# An antibody Fv against a carboxymuconolactone decarboxylase family protein

The starting design is an antibody Fv modelled against helices and an adjoining loop of its target, a carboxymuconolactone decarboxylase family protein from the Terrabacteria group. All structures and outcomes here are computed, with nothing measured experimentally.

Starting design: VH: QVQLVQSGAEVKKPGASVKVSCKASGYTFTHYSMHWVRQAPGQGLEWMGRIDPYNGNTKYAPRLQDRVTMTRDTSTSTVYMELSSLRSEDTAVYYCARNGPYKPAYWGQGTTVTVSS VL: DVVMTQSPLSLPVTLGQPASISCKSSQSLQESDGDNYLNWFQQRPGQSPRRLIYEASKRASGVPDRFSGSGSGTDFTLKISRVEAEDVGVYYCMQDFGETSTFGQGTRLEIK

Target: MSRLSGRGAGNRSVAWSYGDLYVRPELARRDRELMCLGVLTALGDTGAQLEVHVNGALNAGLTPSEIVEALLQAVVYCGVPRAVNATLVAKKVFAERNLLPVRPTPAG

Numbering is sequential along each chain, and binder residues are marked VH or VL. At the center, VH S33 hydrogen-bonds to target E96, R97 and N98, while VH D52 forms a salt bridge with target R97. VH H31 and Y54 rest against target N55 and N59, respectively. CDR-H3 covers target K92, A95 and E96, and CDR-L1 reaches target K91, L100 and P101.

## The VH loops around target N55, N59 and R97

With the mutation VH Y54G, the binder is predicted to bind much more strongly than the starting design. The CDR-H2 tyrosine lies against target N59, whereas glycine only grazes target N59 and R97, and VH P101 gains contact with target E96. Removing the ring may let the loop settle more comfortably. The mutation is carried forward.

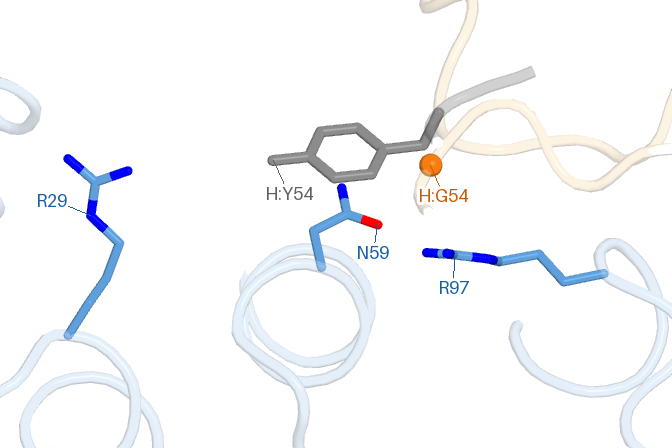
VH Y54G near target R29, N59 and R97, with the old side chain gray, the new one orange and target residues blue. Each close-up shows one of several predicted models, with close polar atoms joined by dashes; the text follows the consensus of the predictions, so the two can differ.

The VH H31N + VH Y102F candidate is dropped, as it is predicted to bind worse than the best design so far. Asparagine still touches target N55 but lacks histidine's hydrogen bond to it. Phenylalanine stays against target K92 and A95, while the backbone hydrogen bond to target E96 disappears. Either mutation could be responsible.

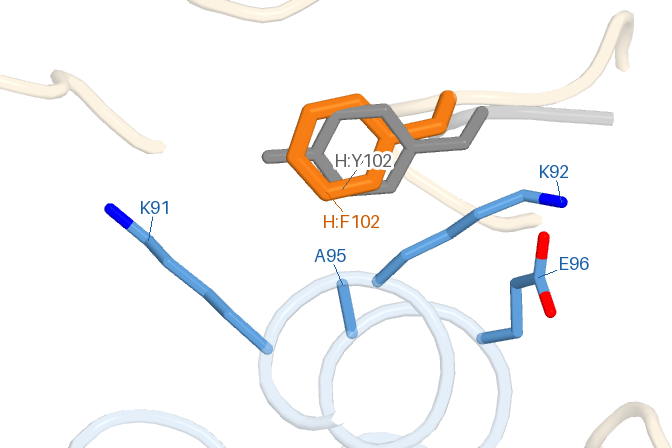
VH Y102F beside target K91, K92, A95 and E96.

If VH D52L is tested, it is expected to come out far behind the best design so far. Leucine cannot replace aspartate's salt bridge to target R97, which is the likely cost. The complex cannot be modelled reliably, so its new contacts are unknown.

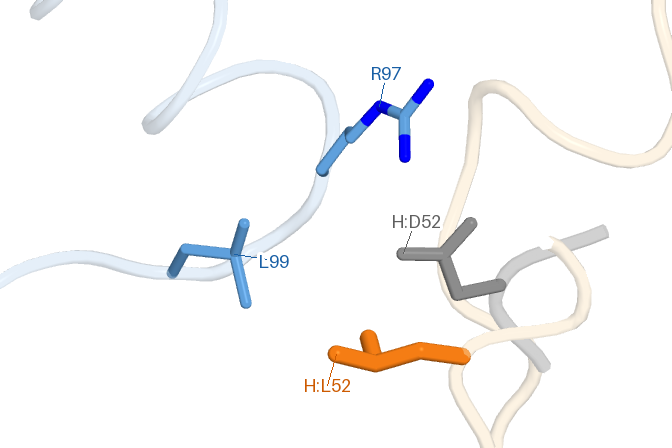
VH D52L beside target R97 and L99.

VH H31W is a predicted improvement and is carried forward. Histidine contacts only target N55, while tryptophan spreads across target E51, V52 and N55. Covering more of this helix with a broad ring appears to outweigh losing the hydrogen bond and the contact between VH P101 and target E96.

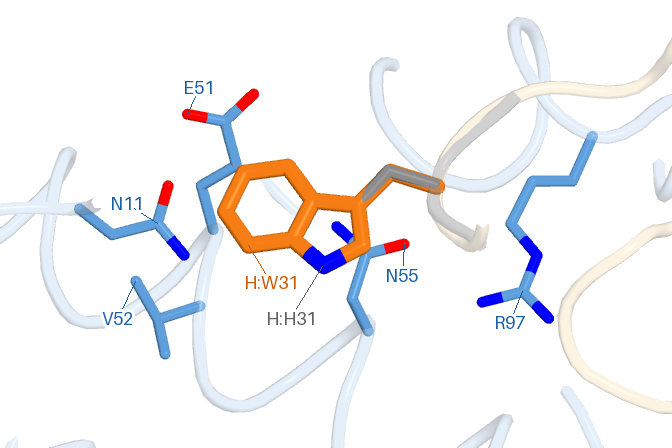
VH H31W among target N11, E51, V52, N55 and R97.

Following VH W31Q, predicted affinity decreases sharply relative to the best design so far. Glutamine keeps target N55 but gives up target E51 and V52, and the return of VH P101 to target E96 does not compensate. This supports a role for the large aromatic surface, and tryptophan stays.

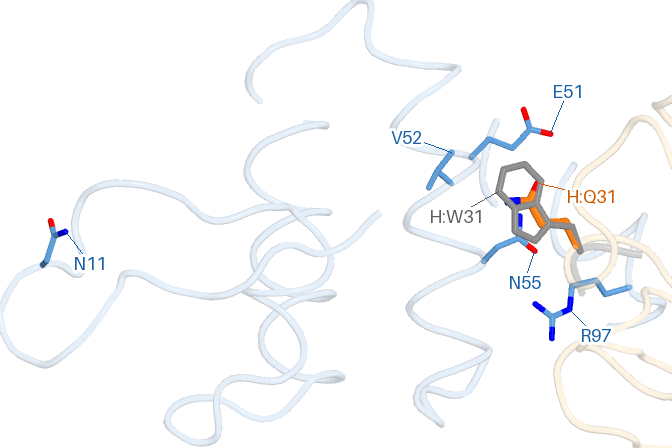
VH W31Q among target N11, E51, V52, N55 and R97.

## Around the target's helix end and adjoining loop

With VH N99L + VL Y37F, the binder is predicted to bind more strongly. VH position 99, in CDR-H3, has no stable target contact before or after. The VL ring, now without its hydroxyl, keeps target L100 but leaves target P101. VH Y102 gains packing against target E96, while VH K103 loses its own packing there and its salt bridge to target E51. These contacts neither explain the gain nor assign it to one mutation. Both mutations are carried forward.

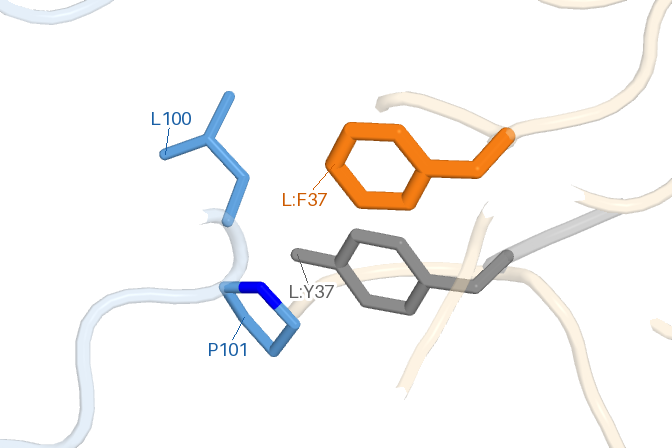
VL Y37F beside target L100 and P101.

The VH Y32S candidate shows no predicted gain or loss and is not kept. Tyrosine leans on target E96, whereas serine only brushes target E96 and R97. Other residues may compensate: VH K103 recovers its salt bridge to target E51 and packing against target E96, and VH D52 presses against target R97.

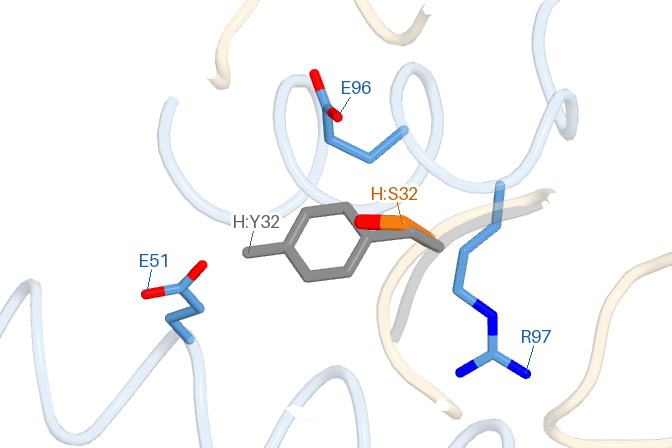
VH Y32S near target E51, E96 and R97.

VH N55Q is expected to come out level with the best design so far. The CDR-H2 asparagine hardly reaches target R97, while the longer glutamine lies against target L58 and hydrogen-bonds to its backbone. VH K103 regains its salt bridge, but VH Y102 loses packing against target E96. The new contacts bring no net benefit, and asparagine stays.

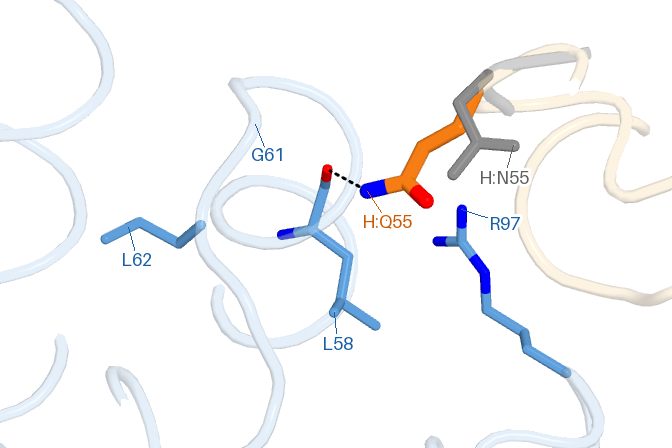
VH N55Q near target L58, G61, L62 and R97.

VH D52E is a predicted wash and is not kept. Glutamate preserves the salt bridge to target R97 and adds packing against target R97 and L99. Nearby hydrogen bonds rearrange: the VH W31 backbone gains one to target R97, while VH S33 loses those to target E96 and N98. Keeping the negative charge seems to make the extra length tolerable.

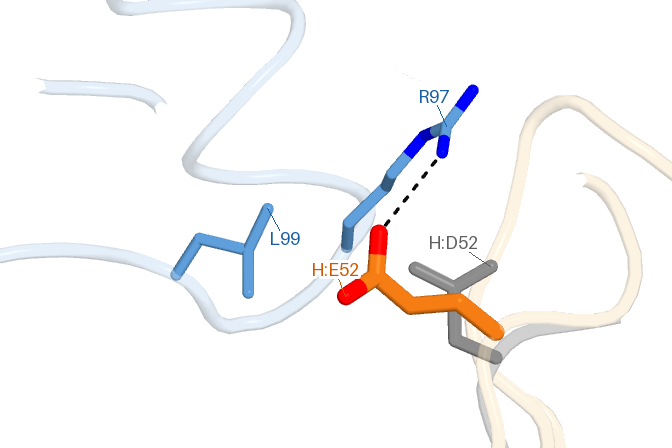
VH D52E beside target R97 and L99.

Predicted affinity falls steeply following VH D52W. Tryptophan lies against target L58 and R97, and new backbone hydrogen bonds form elsewhere, but the salt bridge is gone, as is VH Y102's packing against target E96. Together with leucine and glutamate, this suggests that hydrophobic contact cannot replace an acid facing the arginine. Aspartate stays.

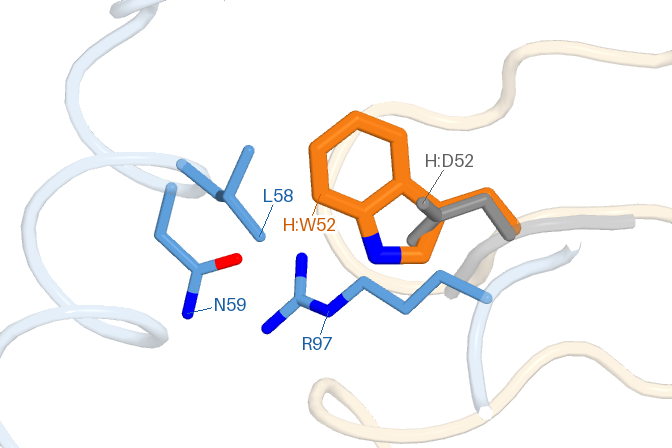
VH D52W near target L58, N59 and R97.

## The VL edge at target K91, N98 and P101

With VL F97I, the binder is predicted to bind about as strongly as before. The CDR-L3 phenylalanine rests on target P101, while isoleucine finds no lasting contact, and VH Y102 loses packing against target E96. The contact between ring and proline appears dispensable, but the mutation offers no gain and is not kept.

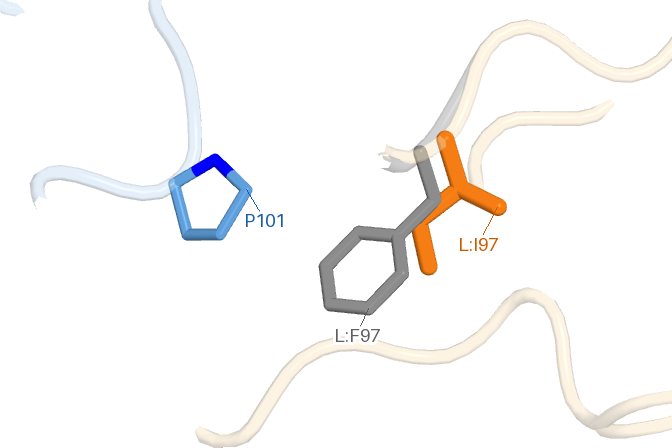
VL F97I beside target P101.

The VL S101N candidate brings no gain and no loss in predicted binding, and is set aside. Serine only skims target N98, while asparagine hydrogen-bonds to it. The new bond may simply repay the cost of removing water from the polar groups.

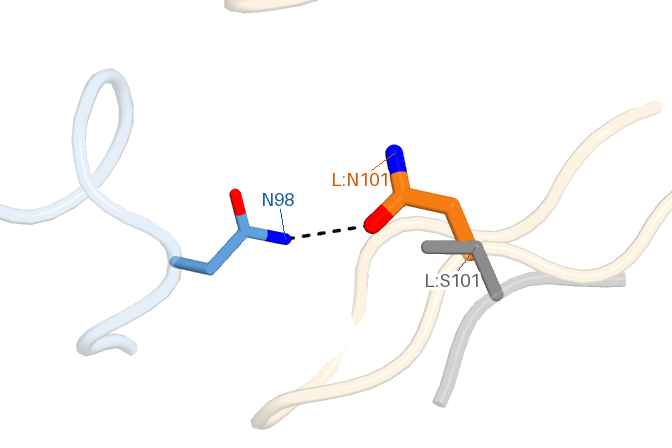
VL S101N beside target N98.

If VL D35G is tested, it is expected to finish level with the best design so far. Glycine removes this CDR-L1 residue's salt bridge to target K91 and makes no stable contact in its place. Salt bridges exposed to water often contribute little, which may apply here. Aspartate stays.

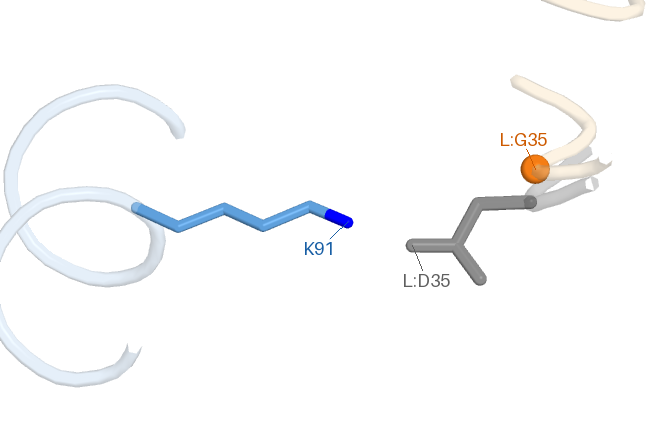
VL D35G beside target K91.

## CDR-H1, CDR-H2 and CDR-L3 at target N59 and E96 to P101

VH S33Q is a large predicted impairment and is dropped. Glutamine retains serine's packing against target R97 and the hydrogen bond to that residue's backbone. However, the backbone pairing with target E96 is lost, and the hydrogen bond to target N98 becomes simple contact. The longer side chain probably fits this close approach poorly.

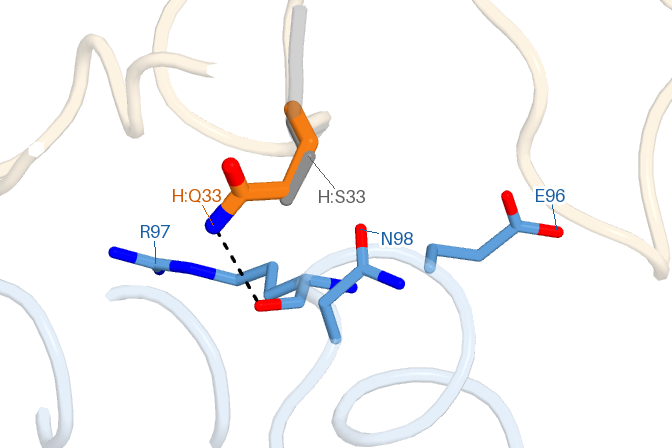
VH S33Q beside target E96, R97 and N98.

Following VH T30N + VL D96E, predicted affinity decreases, and neither mutation is kept. VH position 30 loses its hydrogen bond to target N59 and its backbone hydrogen bond to target R97. VL position 96 loses its hydrogen bond to target N98. Both replacements make only glancing contact, and their effects cannot be separated here.

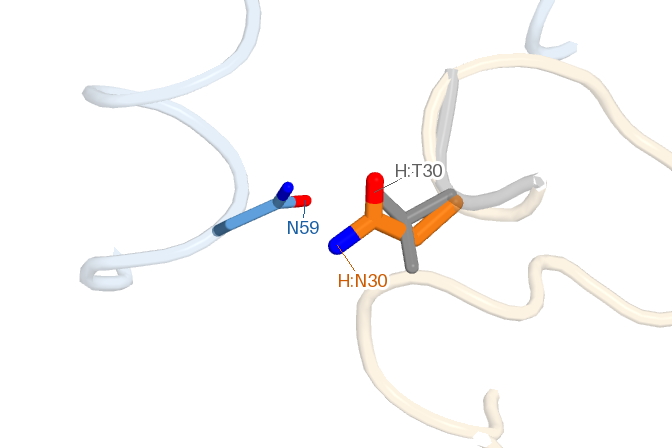
VH T30N beside target N59.

With VL F97Y, the binder is expected to bind about as strongly as the best design so far. Tyrosine rests on target P101 as phenylalanine does, and its hydroxyl finds no target partner. Phenylalanine stays.

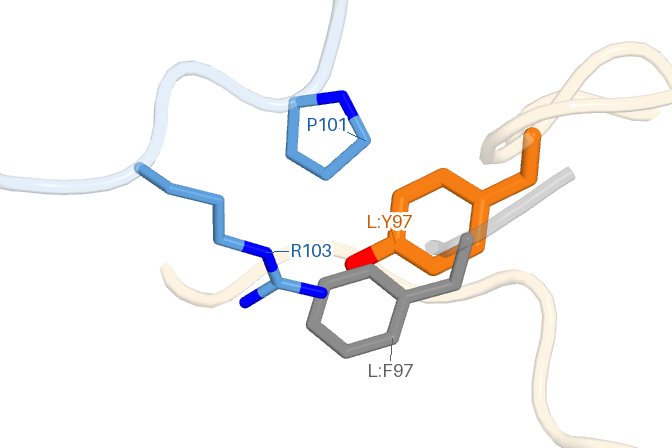
VL F97Y near target P101 and R103.

The VH G54L candidate is dropped, with weaker predicted binding. Leucine sits against target N59, which glycine only grazes, but VH T30 loses its hydrogen bonds to target N59 and R97. Since tyrosine also trails glycine, bulk here probably hinders the approach of neighboring CDR-H1.

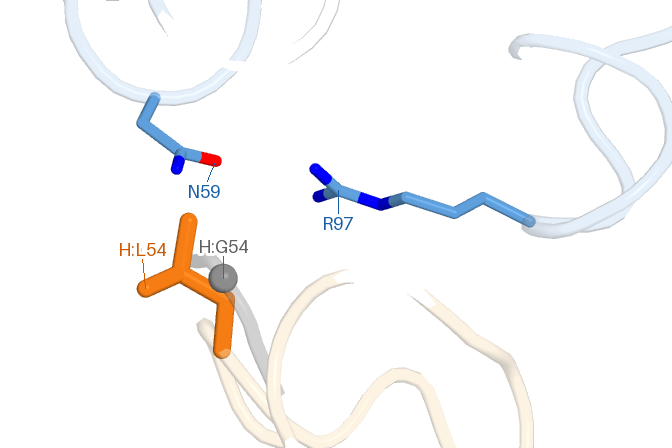
VH G54L near target N59 and R97.

VL D96I + VL F97L is expected to come out level with the best design so far and is not kept. Isoleucine gives up the hydrogen bond to target N98, and leucine leaves target P101. VH H35 also loses its bond to target N98, but VH Y102 gains one to target K91 and VH K103 regains its salt bridge, perhaps offsetting the losses. This tolerance hints that VH T30N is the costlier half of its pair, though no candidate isolates it.

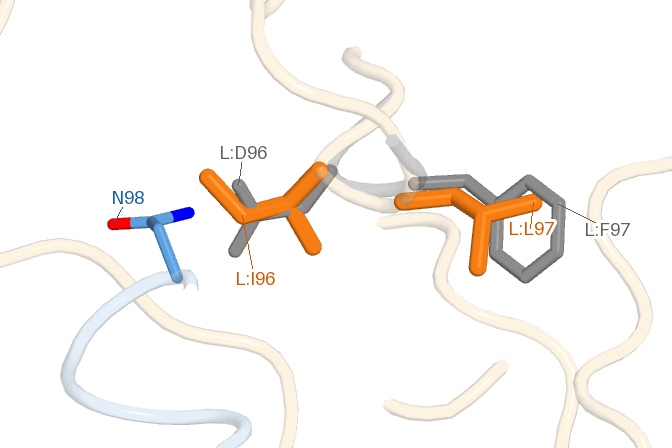
VL D96I + VL F97L near target N98, with the old binder laid onto the new pose.

## The whole interface

The best design overall carries VH H31W + VH Y54G + VH N99L + VL Y37F. It is predicted to bind far better than the starting design, and its interface is modelled with confidence.

Final design: VH: QVQLVQSGAEVKKPGASVKVSCKASGYTFTWYSMHWVRQAPGQGLEWMGRIDPGNGNTKYAPRLQDRVTMTRDTSTSTVYMELSSLRSEDTAVYYCARLGPYKPAYWGQGTTVTVSS VL: DVVMTQSPLSLPVTLGQPASISCKSSQSLQESDGDNFLNWFQQRPGQSPRRLIYEASKRASGVPDRFSGSGSGTDFTLKISRVEAEDVGVYYCMQDFGETSTFGQGTRLEIK

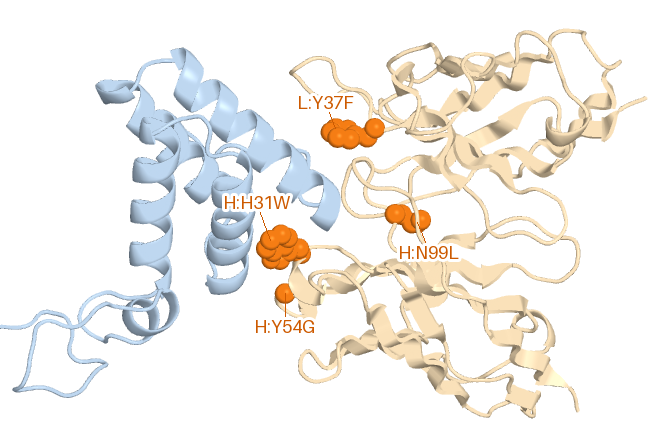
The final complex, with the target pale blue, the binder pale orange and side chains that differ from the start as orange spheres.

The predictions favor a binder anchored by CDR-H1 and CDR-H2. They call for a broad aromatic side chain at VH 31 across target E51, V52 and N55, and an acid at VH 52 facing target R97. Small, polar serine suits VH 33 beside target E96 to N98, and glycine suits VH 54, apparently leaving room for VH T30 to hydrogen-bond. VH L99 and VL F37 are favored as a pair.

VH 32 and 55 and VL 35, 97 and 101 tolerate the replacements tried, and an added hydrogen bond does not by itself raise predicted affinity. The changes to avoid are hydrophobic replacements for the acid at VH 52, bulk at VH 54, a longer side chain such as glutamine at VH 33, and loss of the large ring at VH 31.